Mutations in a nanobody designed against the FBD domain of Arabidopsis thaliana At3g49040

Target, the FBD domain of this putative F-box/FBD/LRR-repeat protein: ILESLTSAKRLSIHLSPLEWWNLLTFMLEASPKLQILKLTDLNMSSTKGNQIGQKWIQPKCVPECLLFHLETFVWTGYEWQRRDEKEVARYILRNTTSLKKATFST

Starting nanobody (VHH): ELQLVESGGGLVQAGGSLTVSCAASGRTSSISVMGWSRQAPGKERELVAGITEGGSTGYADSVKGRFTISRDNAKNTLYLQMNSLKPEDTAMYYCAAIQVDFGDDEFDPRKQYWGQGTQVTVSG

Backbone model:
């Protein structure tokens, strides 16, 4: 269960307008060996820019998976005009050393 | 272009200590993660230690407790303090830096740079 997450090498997260950003931080911290991260944005409205409780709070310390292991990062449904999504993407790109492929698509 | 120059390598006896340094110059304003990798003859390059702009660090299991990475962001200089050195630590040590520049409305901003390396040789 939790032990399965600590060995996980692949994680896919479906983003929604509710508190999914806190879930993302939690899952990255719980998956120290993660090599492949896929985010899928299921947001059906372009007007959700000021959602309460949706602001991403980045980890206090960079997770081990980002710093050491992440090789593939894919974000489907990325809306590059959204400030919070830009912040998350920038954090991941700036804090990885082993990243070989990053893909952003609408 | 960002340039990385390592220094401080040399010969040291097993059990000894050594500090290697990496000076970054040129276009340094967007450096985020820096790190040290090493390559022994006939082996693949391996990440040894990494440090973020905010000071978070990570280490390979083979060097935890013996090596300490640090950076001086004002001087754009990266350090690796290596203590309790073993013959297995003999390798060419390479500095790496990740540069991330988001342009307006673009998502291909990440570049990785390497130095020329500095040789560390541990005898005994």
């Amino acid at each position: 269960i939790l032990e399965s997450l600590t060995s996980a090498k692949r994680l896919s997260i479906h983003l929604s307008p509710l508190e999914w950003w806190n879930l993302l931080t939690f899952m990255l911290e719980a998956s120290p060996k993660l090599q492949i991260l896929k985010l899928t944005d299921l947001n059906m409205s372009s007007t959700k820019g000021n959602q309460i409780g949706q602001k991403w709070i980045q980890p206090k310390c960079v997770p081990e998976c980002l710093l050491f292991h992440l090789e593939t990062f894919v974000w489907t449904g990325y809306e590059w005009q959204r400030r919070d999504e830009k912040e998350v993407a920038r954090y991941i790109l700036r804090n990885t050393t082993s990243l070989k492929k990053a893909t952003f698509s609408t | 272009e960002l340039q990385l120059v390592e220094s401080g390598g040399g010969l040291v006896q097993a059990g000894g200590s050594l500090t290697v340094s990496c000076a970054a110059s040129g276009r340094t304003s967007s450096i985020s993660v820096m790190g040290w990798s090493r390559q022994a003859p006939g082996k693949e390059r391996e990440l040894v230690a990494g440090i973020t702009e905010g000071g978070s660090t990570g280490y390979a299991d083979s060097v935890k407790g013996r090596f300490t990475i640090s950076r001086d962001n004002a001087k754009n200089t990266l350090y690796l303090q290596m203590n309790s050195l073993k013959p297995e630590d003999t390798a060419m040590y390479y500095c790496a830096a990740i540069q991330v520049d988001f342009g307006d409305d673009e998502f291909d901003p990440r570049k990785q740079y390497w130095g020329q390396g500095t040789q560390v040789t541990v005898s005994g």

The site centres on a target helix bearing R90, L93, R94 and N95, and the loop that follows it. In the starting binder, S32 and V33 of CDR1 meet the end of this helix, and V100, F102 and P109 of CDR3 lie along it. Binder R110 hydrogen-bonds to the target backbone at L93, T96 and L99. In CDR2, E53 forms a salt bridge with target R94, while T52 and S56 contact target V62.

Numbering is sequential along each chain and follows no antibody scheme. All structures and binding outcomes are computed, and none has been tested by experiment. The parent in each trial is the best design so far.

1. With P109->Y and Q112->R, binding to the target drops, per the model. In the parent's CDR3, P109 rests against target L93 and Q112 only grazes target T97. The mutant cannot be placed reliably, so its contacts are unknown. Losing the rigid proline may unsettle the adjacent binder R110, but either mutation could be responsible. Both are discarded.

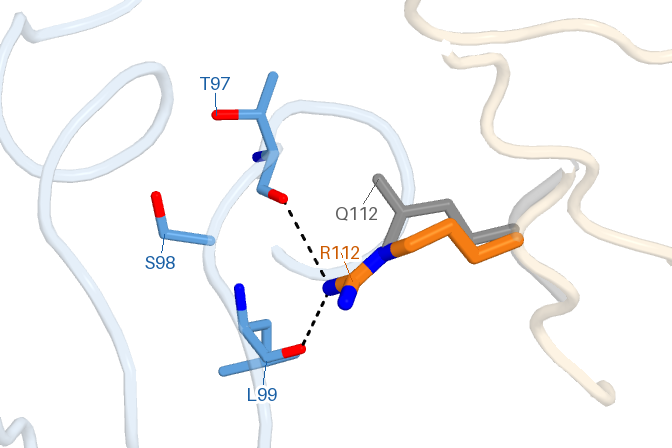
Q112->R near target T97, S98 and L99, with the old side chain gray, the new one orange and target residues blue. Only one of the repeated predictions is pictured each time, with dashes for its possible hydrogen bonds; the text counts only contacts that most of the models share.

2. F102->Q and D105->V leave predicted affinity about as it is. In the parent, these CDR3 residues touch target R90 and L93, and target W80, respectively. The mutant docks differently: Q102 makes backbone hydrogen bonds to target E3 and R10, while V105 contacts target L5 and L11 and pairs its backbone with target R10 and S12. This alternative arrangement offers no computed advantage, and the parent stays.

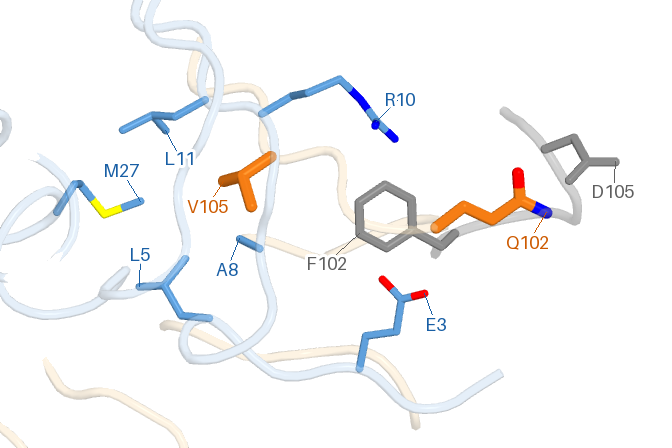
D105->V and F102->Q near target E3, L5, R10 and L11, with the old binder laid onto the new pose.

3. The V33->Y and G58->M changes hurt modelled binding. Binder V33 sits against target N95 and T97, while G58 in CDR2 scarcely reaches target L67 and F68. No dependable pose emerges for the mutant. Both mutations add bulk close to the target, so crowding at either position is a plausible cause. Neither is kept.

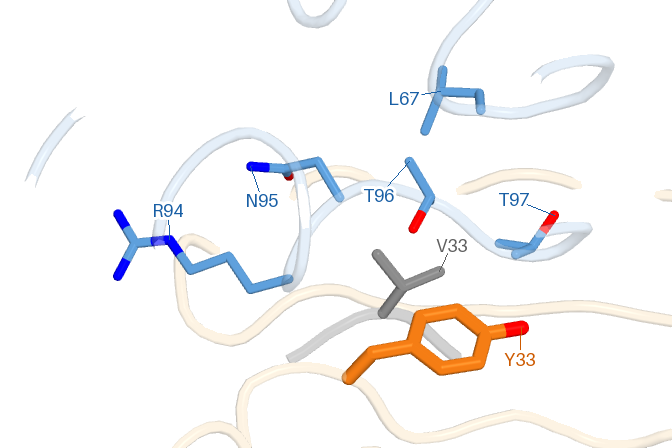
V33->Y near target L67, R94, N95 and T97.

4. With V33->L and T57->E, predicted binding falls. Leucine lengthens the side chain facing target N95 and T97, and glutamate puts a charge where CDR2 brushes the nonpolar target L67. The mutant's placement is again uncertain. Together with trial 3, this suggests limited room at binder position 33, although neither trial isolates it. The starting design remains the parent.

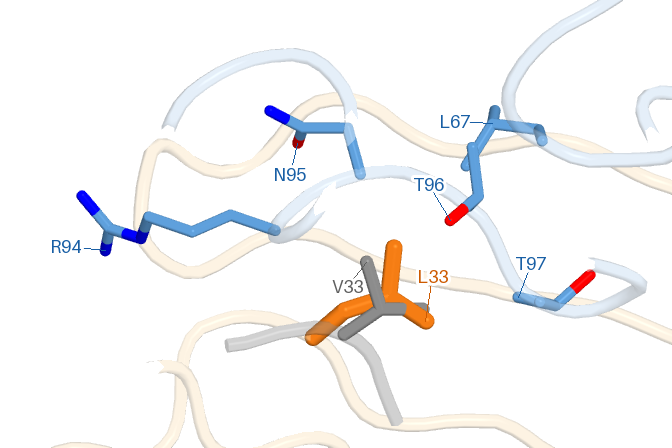
V33->L near target L67, R94, N95 and T97.

5. S56->D improves predicted affinity for the target. This CDR2 residue keeps its hydrogen bond to the backbone of target V62, and its packing shifts from V62 to C61 in the same loop. A short carboxylate is a good acceptor for an exposed backbone amide, which may explain the preference over serine. As the only mutation, it earns the credit and is carried forward.

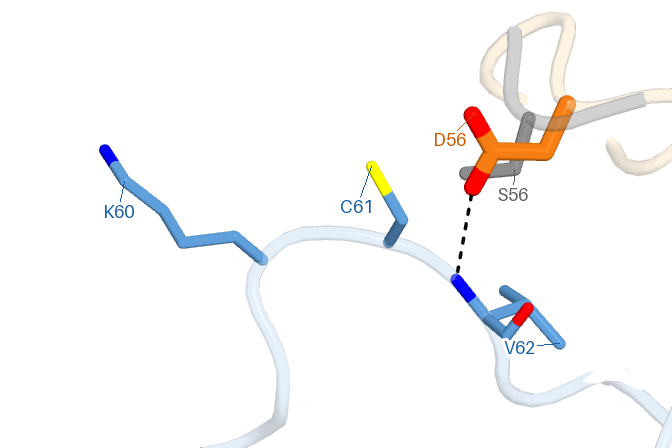
S56->D beside target K60, C61 and V62.

6. The D56->E and D108->T changes hurt computed binding. Binder E56 retains the contact with target C61 and the bond to target V62, and position 108 in CDR3 has no persistent partner before or after. Binder V100, G103 and D105 even gain backbone hydrogen bonds to target R94, R90 and W80, respectively. The contacts do not explain the decline, and the parent stays.

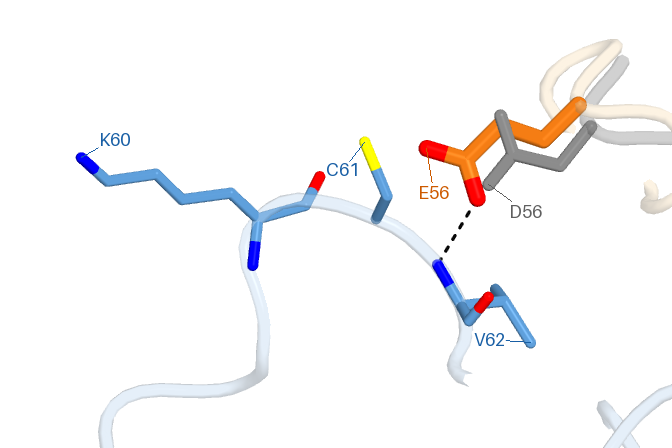
D56->E beside target K60, C61 and V62.

7. With V33->E and R110->W, binding drops sharply, per the model. The mutant has no trustworthy pose. In the parent, R110 lies against target L93 and L99 and bonds to the backbone where the helix ends. Tryptophan is unlikely to reproduce arginine's spread of hydrogen bonds, and glutamate brings length and charge to the spot beside target N95 and T97. Either could be costly, and both are dropped.

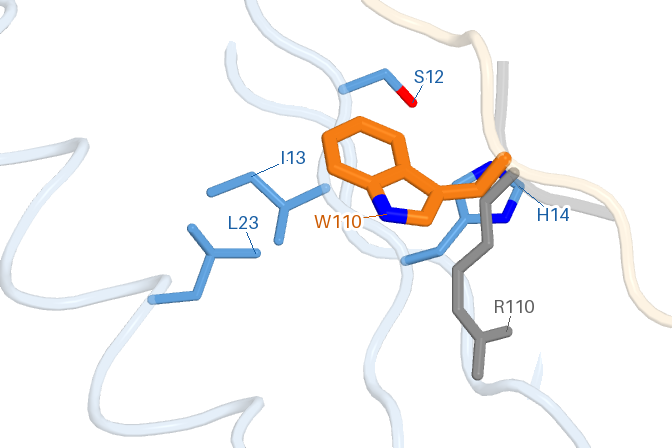
R110->W near target S12, I13, H14 and L23, with the old binder laid onto the new pose.

8. D56->L and F107->W greatly weaken predicted affinity. Leucine's side chain cannot make the hydrogen bond that binder D56 forms with target V62. Tryptophan enlarges a CDR3 ring already lodged against target W80 and F104. Lost bonding and crowding are both possible causes, but the mutant's pose is too uncertain to distinguish them. The parent is retained.

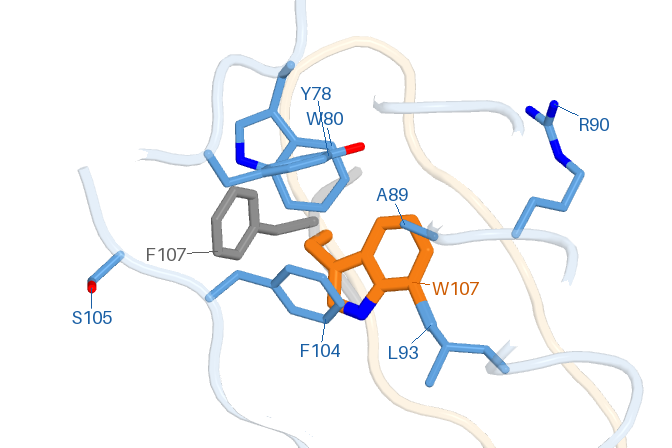
F107->W near target Y78, W80, L93 and F104.

9. The T52->S and E106->D changes help modelled binding slightly. In CDR2, S52 keeps threonine's contact with target V62 but loses that with L67. In CDR3, E106 grazes target W80, whereas D106 has no lasting contact. Both side chains become smaller, and neither gains an interaction that would explain the result. Both join D56 in the new parent.

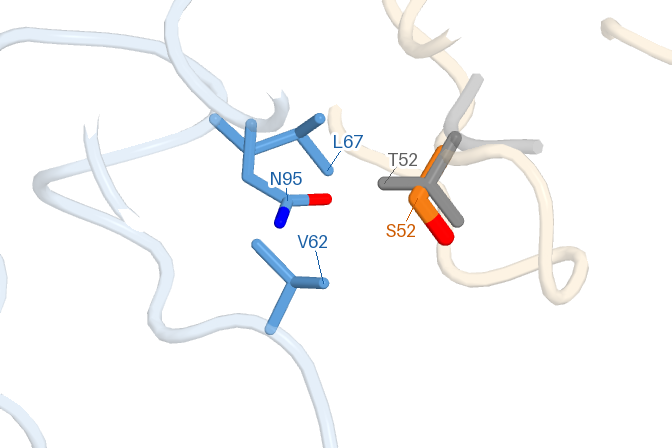
T52->S near target V62, L67 and N95.

10. With Y59->F and F107->V, predicted binding holds roughly steady. Binder position 59 in CDR2 only skims target F68, with or without its hydroxyl. Position 107 trades aromatic packing against target Y78 and W80 for a backbone pairing with target A102. Binder S52 also loses target V62, and binder R110 loses target L93. Gains and losses may offset one another, and the parent stays.

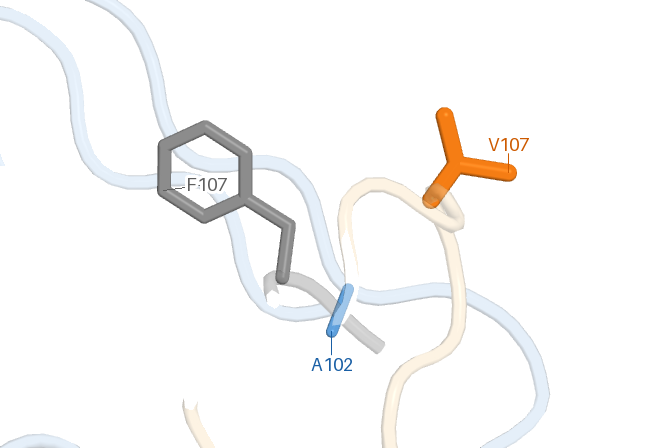
F107->V near target A102, with the old binder laid onto the new pose.

11. V33->S and D108->F slightly improve predicted affinity. Binder S33 keeps valine's main-chain bond to target R94 and exchanges packing against N95 and T97 for hydrogen bonds to the target backbone at R94 and T96. A small hydroxyl plausibly suits the exposed backbone at a helix end. Binder F108, unlike the unengaged aspartate, settles among target W80, K86, A89, R90 and L93, whose nonpolar portions can accommodate a ring. Elsewhere, binder V100 gains a backbone bond to target R94, and binder F107 leaves target W80. The two mutations' contributions are not separated, and both are carried forward.

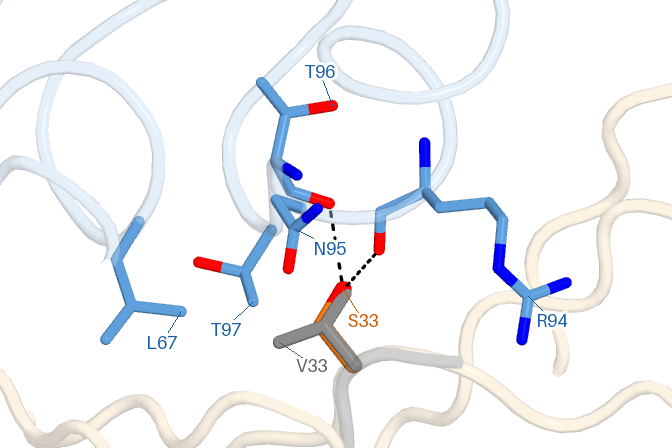
V33->S near target R94, N95, T96 and T97.

12. The D106->E change is about neutral for modelled binding. In the current parent, D106 makes a backbone hydrogen bond to target W80, whereas E106 leans against that residue. Binder D104 gains salt bridges to target R83 and K86, while framework A60 loses contact with target F68. Surface salt bridges often add little because water competes for the charges, which may apply here. D106 is retained.

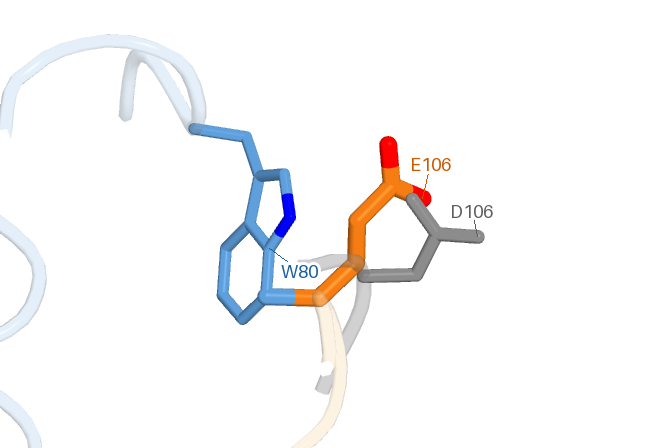
D106->E beside target W80.

13. With D106->E and F108->D, binding changes little, per the model. Binder E106 only brushes target W80, and D108 gives up all the ring's contacts. Binder V100, R110 and Q112 lose hydrogen bonds to target R94, T96 and T97, respectively. In exchange, binder L47 meets target T97 and S98, and binder D61 forms a salt bridge with target K33. These contacts may compensate, or F108 may matter less than its packing suggests. The parent stays.

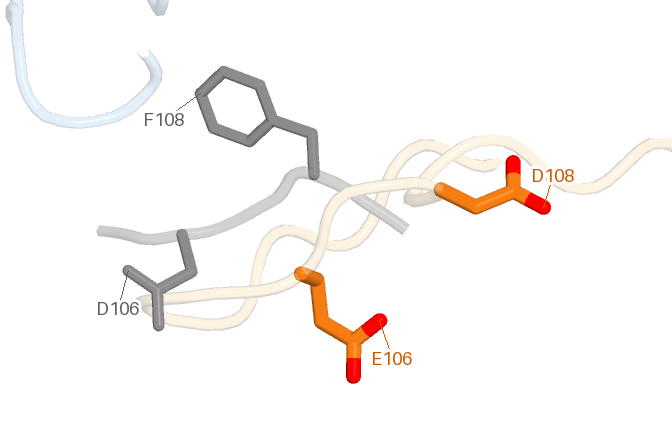
F108->D and D106->E, with the old binder laid onto the new pose and no target residue close enough to draw.

14. F108->M leaves predicted affinity essentially unchanged. Methionine contacts target A102 and F104 instead of the patch between W80 and the helix. Binder F107 takes up target Y78 and W80, and binder D104 gains a backbone bond to target K86. CDR3 thus seems able to cover this region in more than one way. The mutation is not kept.

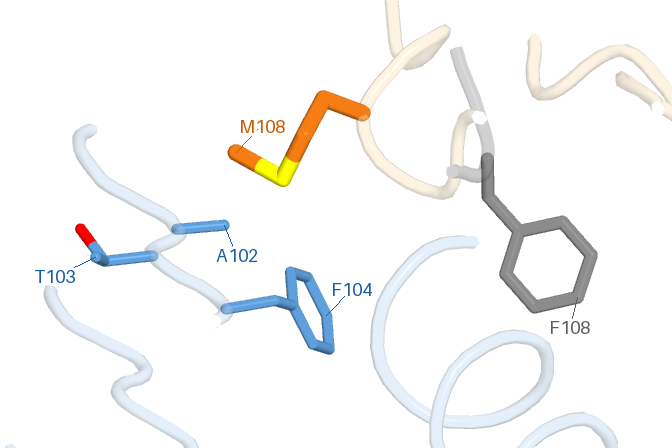
F108->M near target A102, T103 and F104, with the old binder laid onto the new pose.

The best design is that of trial 11, carrying V33->S, T52->S, S56->D, E106->D and D108->F. Its predicted binding is far better than the starting design's, although the modelled interface is only moderately confident.

Final sequence: ELQLVESGGGLVQAGGSLTVSCAASGRTSSISSMGWSRQAPGKERELVAGISEGGDTGYADSVKGRFTISRDNAKNTLYLQMNSLKPEDTAMYYCAAIQVDFGDDDFFPRKQYWGQGTQVTVSG

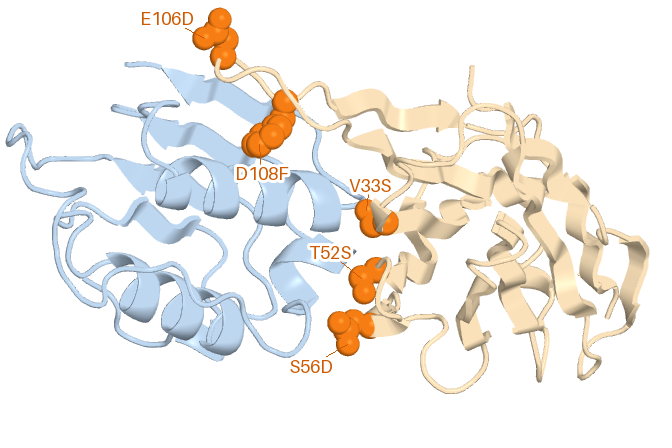
The final complex, with the target pale blue, the binder pale orange and side chains that differ from the start as orange spheres.

The predictions favor a binder that hydrogen-bonds to this target's exposed backbone. The clearest preference is for aspartate at binder position 56, facing target C61 and V62. At the helix end around target L93 to T96, the favored design uses a small polar serine at position 33 and arginine at 110, though neither position is varied alone. Binder S32, E53 and V100 surround target R94 with a hydroxyl, a negative charge and a nonpolar side chain, and framework L47 and A60 cover target F68. Alternatives at these positions are untested.

Near target W80 the predictions are more permissive: phenylalanine at binder position 107 or 108 can cover the surface, and F108 is replaceable. The mutations to avoid, with the caveat that each appears only in a pair, are side chains larger than valine at binder position 33, glutamate or leucine at 56, and bulky aromatics in place of P109 or R110.